# Varying a nanobody against a DUF2383 domain-containing protein

The target is a DUF2383 domain-containing protein from Mycoplasmatota, possibly a single domain of the full protein. The site is a largely helical surface with an adjoining loop, where acidic side chains mix with polar, basic and hydrophobic ones.

Target sequence: MAENKNALDELNKGCTIGIEAINSLMNKVNNHELKNTLEKLLKIYDKIEDKIHVQYNKYSGEEPHEIGSFEKVMTNYMSNMKTMMDHTDSKIVEVILQGINMGIIEGRKIINNKKIDKAVEKLLKEFIDDQEKIIEDLKKYL

Starting nanobody (VHH): EVQLVESGGGVVQPGGSLRLSCVASRIPFGLRMMAWYRQTPGNQRDWLATISRRGLTNYADSVKGRFTVSRDNAKNTVYLQMNSLRPEDTALYYCRDEPWGYWGQGTLVTVSS

Structure prediction before any mutation:
């Protein structure tokens, strides 16, 4: 059975978590270059979100996805982020990198295991590729 | 706990208009893509419209030109303006926090002559 709406919902969640994490932490960042890098990441999420938005009409006939086990993992991540005590730039980047890797892993699981159209697969691959490039930009702030 | 509460449903004649509201609590509403769905008995929920956090809108072909989604981030509210209503628009209408999949309880719209 086709799972395109499910995959779009999961990708949408990944982008939203990234946006929320950055919005929660941006005003605590000291290094201006790091702020600029995080703003670039927000623009990447904006781009992907707009593409997801366009895709929902195409899959309006598919059942909306119910909450699954990935939801529990993401909820724990957001809770830990909101209660963290250390707000150094290094720790902020560590937390953001953890979220990025979780999104890459989930995106890859969807590509490998779900029956989805090429257009949805391409969007997931774009998300993963953009996330991998940002990891390289963020490493130097650890 | 997250709550999405729809309101504004009711009985209206064909050609009439209704405005639905959905008030969200305990979510960062301004950062969430929101959507409207509807459901008739025995059928799945059908997607109608999406509004992005930045205000971009998209519509199902069946409602394009008749329905308008909007948001007021200050009030944590998403709206669905429904014009030129038809009997086939009779349904239970839901809002949804698209990224996290939370649903409201729904508000009933009945279009009858």
């Amino acid at each position: 059975m086709a799972e395109n709406k499910n995959a779009l919902d999961e990708l949408n969640k990944g982008c939203t978590i990234g946006i929320e994490a950055i919005n929660s932490l941006m005003n605590k960042v000291n290094n201006h270059e790091l702020k600029n890098t995080l703003e670039k990441l927000l623009k990447i999420y904006d781009k992907i979100e707009d593409k997801i938005h366009v895709q929902y009409n195409k899959y309006s006939g598919e059942e909306p996805h119910e909450i699954g086990s990935f939801e529990k993992v993401m909820t724990n991540y957001m809770s830990n982020m909101k209660t963290m005590m250390d707000h150094t730039d290094s720790k902020i980047v560590e937390v953001i990198l953890q979220g990025i890797n979780m999104g890459i892993i989930e995106g890859r699981k969807i590509i490998n295991n779900k029956k989805i159209d090429k257009a949805v697969e391409k969007l997931l691959k774009e998300f993963i590729d953009d996330q991998e490039k940002i990891i390289e930009d963020l490493k130097k702030y650890l | 706990e997250v709550q999405l509460v729809e309101s504004g449903g009711g009985v209206v004649q064909p050609g009439g208009s209704l405005r639905l509201s959905c008030v969200a609590s305990r979510i960062p509403f301004g950062l969430r893509m929101m959507a409207w769905y509807r459901q008739t008995p025995g059928n799945q929920r059908d997607w109608l419209a999406t509004i992005s956090r930045r205000g971009l809108t998209n519509y199902a072909d069946s409602v394009k030109g008749r329905f308008t989604v909007s948001r007021d981030n200050a009030k944590n509210t998403v709206y669905l303006q429904m014009n030129s209503l038809r009997p086939e628009d009779t349904a239970l209408y839901y809002c949804r926090d698209e990224p996290w999949g939370y649903w409201g309880q729904g508000t009933l719209v009945t279009v009858s002559s």

Numbering runs sequentially along each chain, without an antibody scheme. Target residues are labelled as such, and all others belong to the nanobody. Every structure and binding effect described here is computed, not measured. Each step modifies the reference, meaning the best design so far, and is compared with it.

## Step 1: Leu31Ile and Thr57Asp

Leu31Ile with Thr57Asp underperforms the starting design in silico. In CDR1, Leu31 lies against target Glu20 and Asn23, whereas isoleucine trades target Asn23 for Thr16 and Ile19. Position 57 in CDR2 only grazes target His53 in either form, so aspartate adds charge with no evident partner. Neither change is kept.

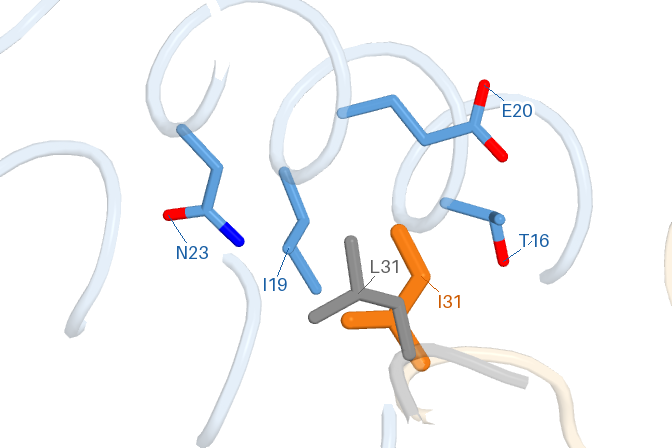
Leu31Ile with target Thr16, Ile19, Glu20 and Asn23, showing the old side chain in gray, the new in orange and target residues in blue. Each close-up shows one of several predicted models, with close polar atoms joined by dashes; the text follows the consensus of the predictions, so the two can differ.

## Step 2: Arg54Ile and Pro99Leu

Combining Arg54Ile and Pro99Leu gives a design that underperforms badly in silico. Arg54 in CDR2 forms a salt bridge with target Asp50, and Pro99 in CDR3 rests on target Asn12 and Thr16. The variant cannot be placed reliably on the target. Losing a charge pair, or proline's restraint on the loop, could be responsible.

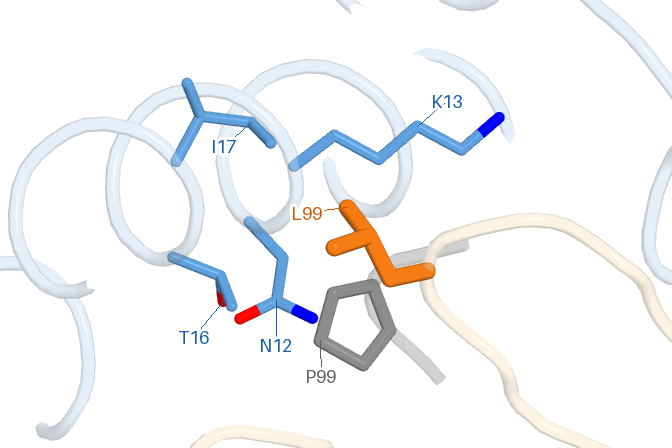
Pro99Leu near target Asn12, Lys13, Thr16 and Ile17.

## Step 3: Arg54Tyr and Leu56Ile

With Arg54Tyr and Leu56Ile, the nanobody underperforms by a wide margin in silico. Tyrosine hydrogen-bonds to target Asp46 but cannot replace the salt bridge to target Asp50. Leu56, also in CDR2, leans on target Asp50 and makes a backbone hydrogen bond to target His53, while isoleucine scarcely reaches either. Both changes appear to loosen this loop's hold.

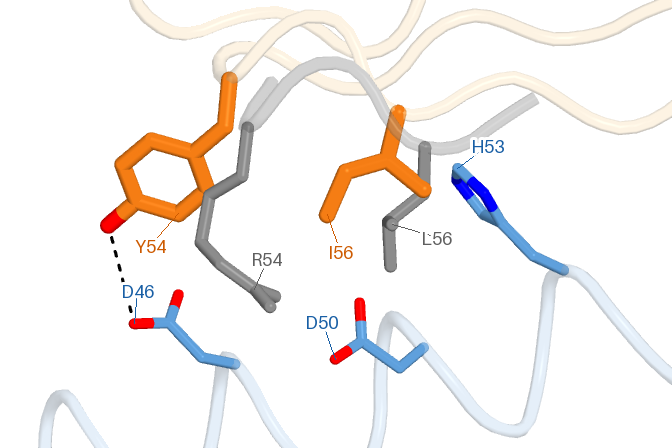
Arg54Tyr and Leu56Ile with target Asp46, Asp50 and His53.

## Step 4: Met33Phe and Leu56Arg

Met33Phe plus Leu56Arg underperforms the reference in silico. Phe33 in CDR1 keeps methionine's contacts with target Asn12, Glu49 and His53 but loses target Tyr56. Arg56 gains a salt bridge to target Asp50 and gives up the bond to target His53. Farther away, Arg96 loses its salt bridge to target Asp9, so the local gain comes with costs elsewhere.

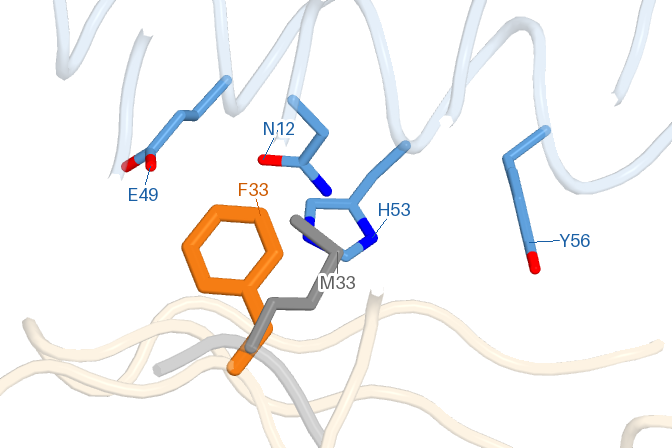
Met33Phe among target Asn12, Glu49, His53 and Tyr56.

## Step 5: Arg53Ile and Pro99Val

The pairing of Arg53Ile and Pro99Val strongly underperforms in silico. Arg53 in CDR2 lies along target Ile19 and forms salt bridges with target Asp46 and Glu49. Isoleucine offers nothing to those acids, and valine lacks proline's ring. No dependable binding position emerges, and the starting design remains the reference.

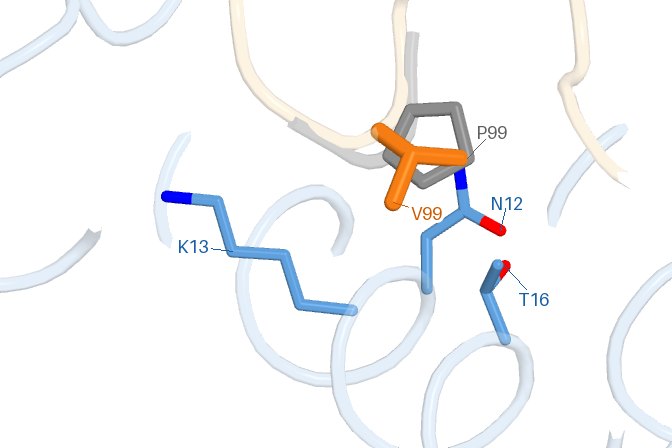
Pro99Val beside target Asn12, Lys13 and Thr16.

## Step 6: Met33Phe and Trp100Phe

Met33Phe together with Trp100Phe outperforms the reference in silico. Here Phe33 retains all of methionine's partners, including target Tyr56. In CDR3, Trp100 spans target Lys13, Ile17, Glu71 and Met74, while the smaller Phe100 settles against target Lys13, Thr16 and Ile17, perhaps fitting that helix more snugly. Since Met33Phe also appeared in step 4, the accompanying change evidently matters. Both phenylalanines enter the new reference.

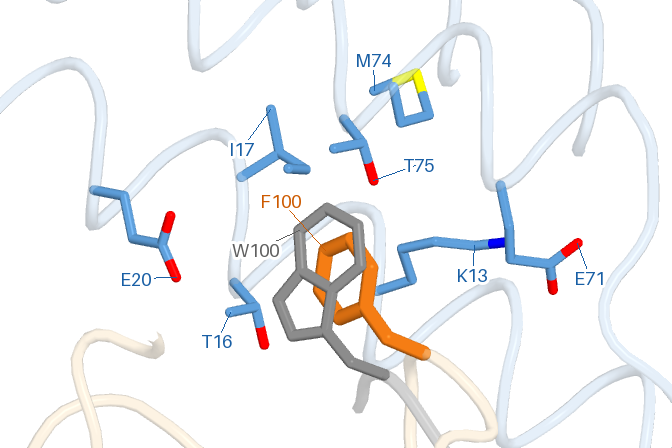
Trp100Phe with target Lys13, Thr16, Ile17, Glu20, Glu71, Met74 and Thr75.

## Step 7: Arg53Phe and Glu98Asn

Arg53Phe with Glu98Asn heavily underperforms the new reference in silico. Glu98 in CDR3 sits near the like-charged target Asp9, and asparagine should relieve that repulsion. Phenylalanine, however, cannot form the salt bridges of Arg53, which is the likelier reason the modelled complex becomes uncertain.

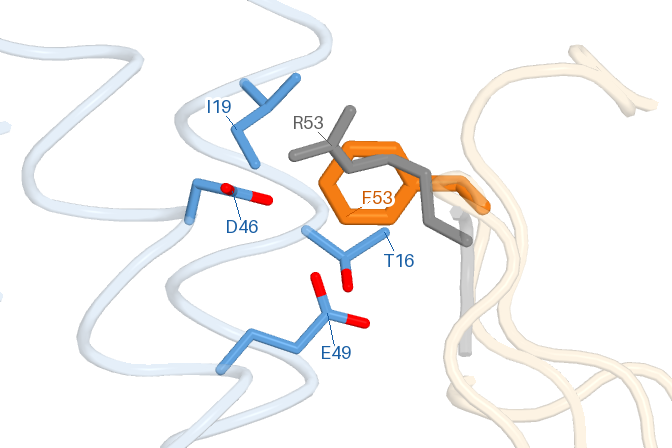
Arg53Phe near target Thr16, Ile19, Asp46 and Glu49.

## Step 8: Arg54Ser and Pro99Met

A design carrying Arg54Ser and Pro99Met underperforms severely in silico. Arg54 engages target Asp46 and Asp50, and Pro99 now touches target Asn12 and Lys13. Serine is short and neutral, and methionine is long and flexible. The variant has no trustworthy placement, and the two effects cannot be separated.

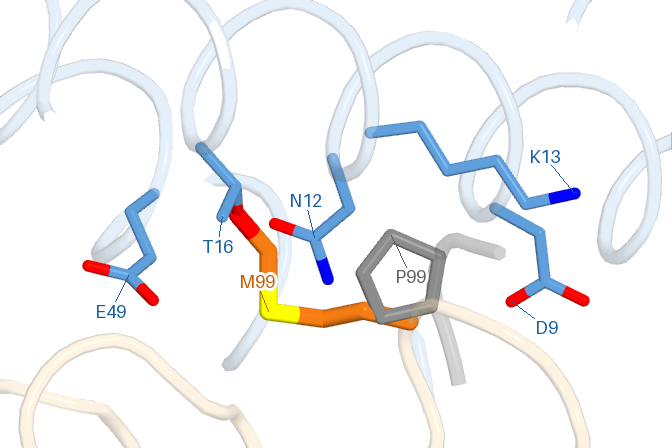
Pro99Met with target Asp9, Asn12, Lys13, Thr16 and Glu49.

## Step 9: Pro28Lys and Gly101Gln

In silico, Pro28Lys plus Gly101Gln underperforms the reference. Pro28 in CDR1 rests against target Glu20, but lysine forms no salt bridge there and merely brushes target Thr75 and Lys82. Gln101 in CDR3 meets target His65 and Ile67, where glycine made little contact. That gain may be outweighed as Leu31 leaves target Glu20 and framework Tyr37 leaves target Pro64.

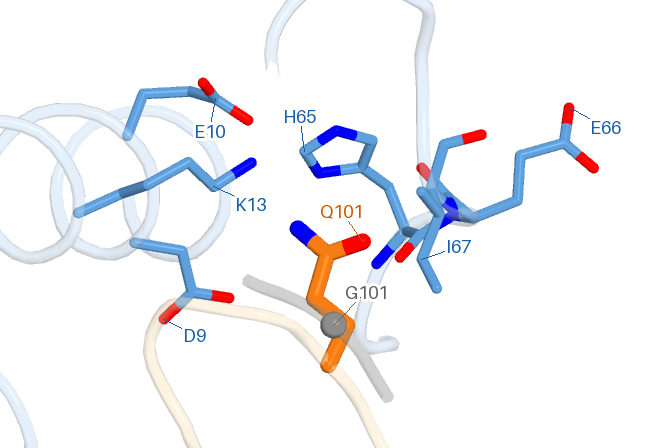
Gly101Gln with target Asp9, Glu10, Lys13, His65, Glu66 and Ile67.

## Step 10: Pro28Asn and Glu98Val

Pro28Asn combined with Glu98Val outperforms the reference in silico. Asn28 stays against target Glu20 and adds a hydrogen bond to it. Val98 keeps glutamate's contact with target Tyr56 while removing the negative charge beside target Asp9. Either could help, and the pair comes out ahead even though Arg32 loses its salt bridge to target Glu20. Both changes are carried forward.

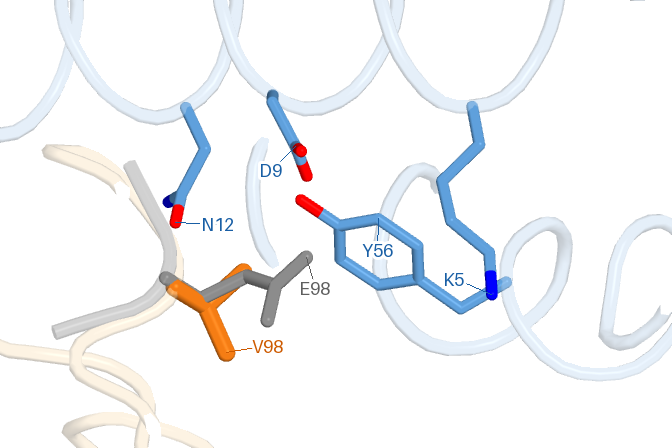
Glu98Val near target Lys5, Asp9, Asn12 and Tyr56.

## Step 11: Arg32His and Thr50Met

The variant with Arg32His and Thr50Met outperforms the reference in silico. Arg32 in CDR1 now only skims target Thr16, whereas histidine sits firmly against it. In CDR2, Met50 extends threonine's contact with target His53 to target Tyr56, plausibly because a long nonpolar chain suits those rings. Phe33 meanwhile exchanges target Tyr56 for Ile52, and Asn58 gains a hydrogen bond to the backbone of target Val54. This design becomes the reference.

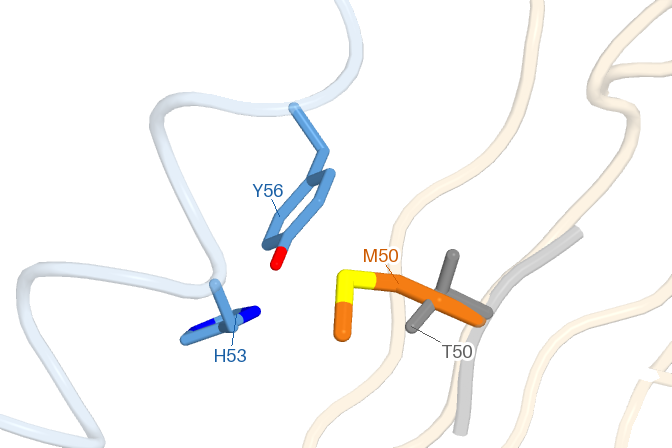
Thr50Met beside target His53 and Tyr56.

## Step 12: Leu31Ile and Phe33Tyr

Leu31Ile with Phe33Tyr underperforms in silico. Ile31 adds target Thr16 to leucine's contacts with target Ile19 and Glu20. Tyr33 hydrogen-bonds to the backbone of target Glu49 but loses target Ile52 and His53. Met50 also parts from target His53, and Leu56 from target Asp50, suggesting that the hydroxyl may be gained at the expense of close fit.

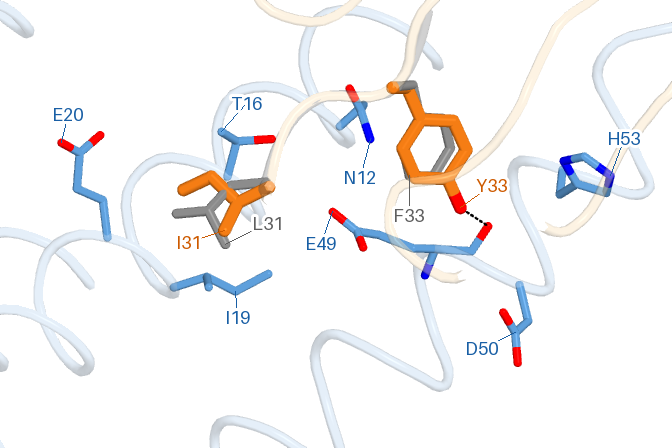
Phe33Tyr and Leu31Ile with target Asn12, Thr16, Ile19, Glu20, Glu49, Asp50 and His53.

## Step 13: Leu31Ile and Ser52Leu

Paired with Ser52Leu, Leu31Ile again underperforms in silico. Ile31 makes the same contacts as in step 12. Leu52 in CDR2 presses on target His53, which serine hardly reached, and may crowd its neighbours: Met50 loses that histidine and Asn58 loses its bond to target Val54. Leu56 also leaves target Asp50. These losses recur from step 12, however, so the shared Ile31 could be involved.

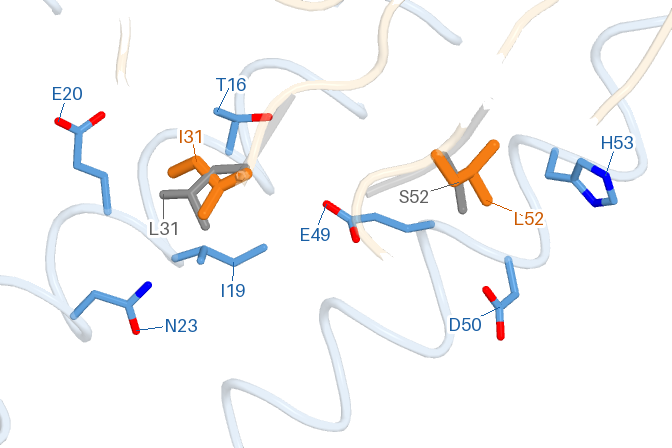
Leu31Ile and Ser52Leu with target Thr16, Ile19, Glu20, Asn23, Glu49, Asp50 and His53.

## Step 14: Phe33His and Pro99Gln

Phe33His and Pro99Gln together underperform markedly in silico. Phe33 nestles among target Asn12, Glu49, Ile52 and His53, with Pro99 against target Asn12, Lys13 and Thr16. Both replacements are more polar and may suit these close contacts poorly, but the predicted complex is too uncertain to show how.

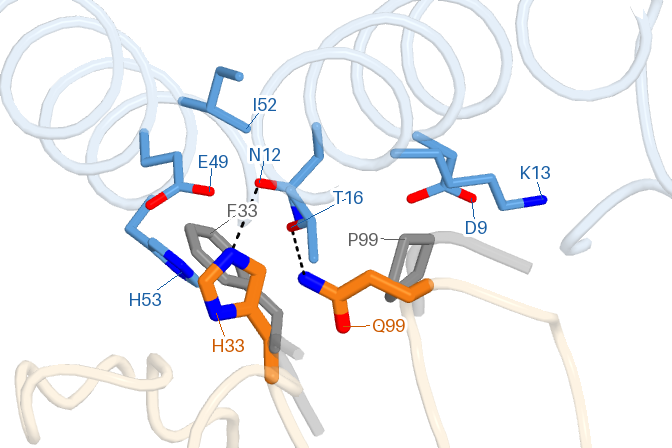
Pro99Gln and Phe33His with target Asp9, Asn12, Lys13, Thr16, Glu49, Ile52 and His53.

## Step 15: Arg53Pro and Leu56Asp

Arg53Pro plus Leu56Asp underperforms by a large margin in silico. The nanobody shifts, and neither new residue keeps a consistent hold on the target. Proline removes the salt bridges to target Asp46 and Glu49, while aspartate brings a probably repulsive charge to a position that faced target Asp50. Arg54 loses its salt bridge too.

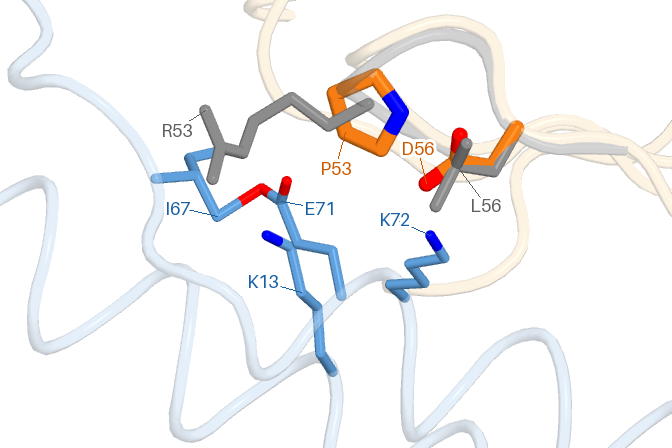
Arg53Pro and Leu56Asp with target Lys13, Ile67, Glu71 and Lys72, the old binder laid onto the new pose.

## Step 16: His32Phe and Asn58Asp

With His32Phe and Asn58Asp, the design underperforms sharply in silico. Phe32 keeps target Thr16 and adds target Glu20, but neighbouring Leu31 loses target Ile19 and Glu20. In CDR2, Asn58 hydrogen-bonds to the backbone of target His53 and Val54, whereas Asp58 turns to target Asn57. Aspartate lacks asparagine's hydrogen-bond donor, which may explain the switch.

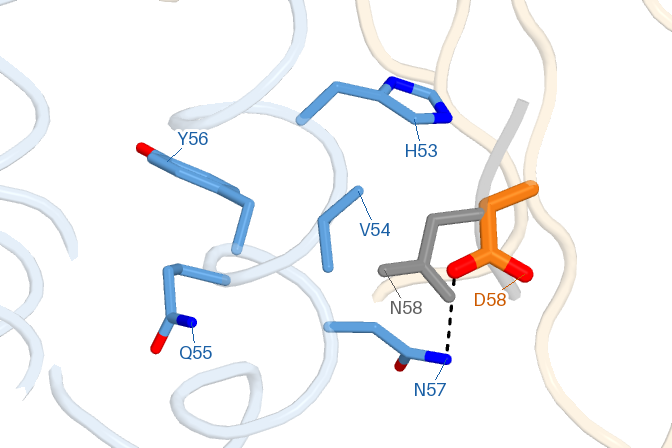
Asn58Asp near target His53, Val54, Gln55, Tyr56 and Asn57.

## Step 17: His32Thr and Leu56Ser

His32Thr alongside Leu56Ser greatly underperforms in silico. Thr32 exchanges contact with target Thr16 for a hydrogen bond to target Asn12. Ser56, probably too small to fill leucine's place, loses target Asp50 and only grazes target His53. The nanobody moves, bringing Phe29 onto target Met74 and Met78 while Leu31 loses target Ile19 and Glu20.

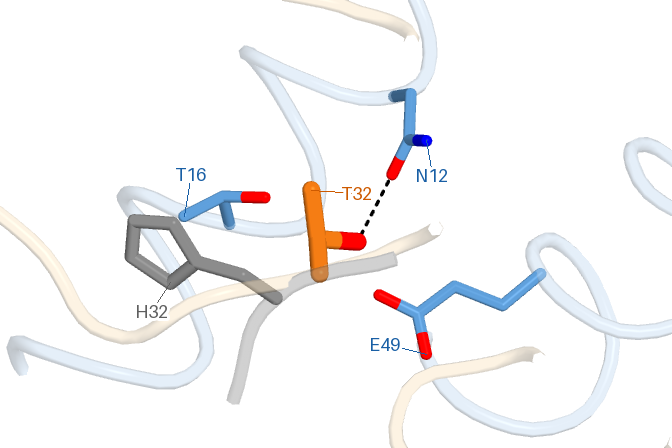
His32Thr with target Asn12, Thr16 and Glu49.

## Step 18: Arg53Asn and Pro99Gly

Arg53Asn with Pro99Gly underperforms drastically in silico. Asparagine is polar but lacks the charge and reach that let Arg53 engage target Asp46 and Glu49. Glycine removes the ring resting on target Asn12, Lys13 and Thr16, and probably makes CDR3 more flexible. No convincing complex is predicted.

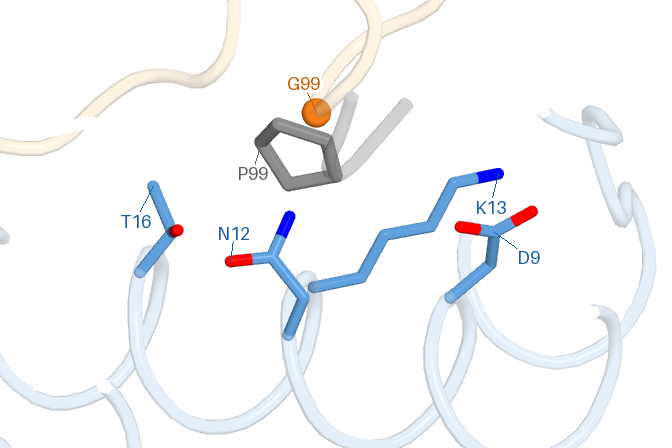
Pro99Gly near target Asp9, Asn12, Lys13 and Thr16.

## The resulting design

The best design overall is the reference from step 11, carrying Pro28Asn, Arg32His, Met33Phe, Thr50Met, Glu98Val and Trp100Phe. It far outperforms the starting nanobody in silico, and its interface is predicted with confidence.

Final sequence: EVQLVESGGGVVQPGGSLRLSCVASRINFGLHFMAWYRQTPGNQRDWLAMISRRGLTNYADSVKGRFTVSRDNAKNTVYLQMNSLRPEDTALYYCRDVPFGYWGQGTLVTVSS

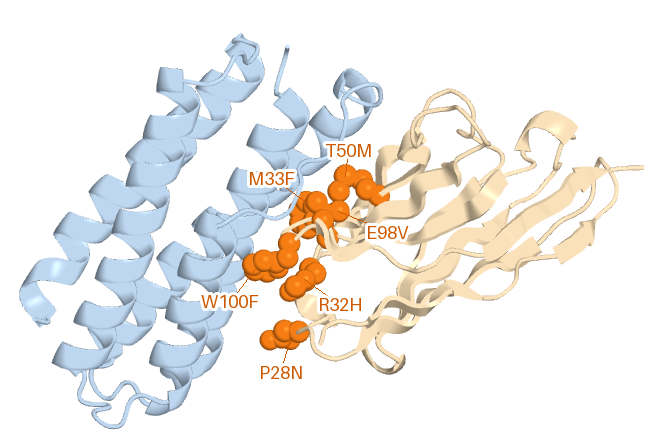
The whole final complex, with the target in pale blue, the nanobody in pale orange and side chains that differ from the start as orange spheres.

## What the target wants from a binder

Because changes came in pairs, preferences at single positions are inferences. The predictions favor Arg53 and Arg54 facing the acidic patch of target Asp46, Glu49 and Asp50, and the rigid Pro99 against target Asn12, Lys13 and Thr16. Every design that replaced any of these fared far worse.

Around target Ile52, His53 and Tyr56, they favor the nonpolar Phe33, Met50 and Leu56, with the Asn58 amide bonding to the target backbone. Along target Lys13 to Glu20, they favor Leu31, His32 and a compact aromatic at position 100. Framework Trp47 covers target Tyr56, Asn57 and Ser60, while Tyr37, Arg96, Tyr102 and Trp103 meet the target loop around Pro64 to Ile67. Asn28 and Val98 arrived together but are not among the final contacts, so part of their value may lie in removing the charge near target Asp9.

The predictions argue against neutralizing the CDR2 arginines, replacing Pro99, putting aspartate at positions 56 to 58, shrinking Leu56 or making Phe33 more polar. Ile31 and Leu52 also appear only in weaker-ranked designs. A new hydrogen bond or salt bridge is not enough for better predicted binding when the surrounding fit is lost.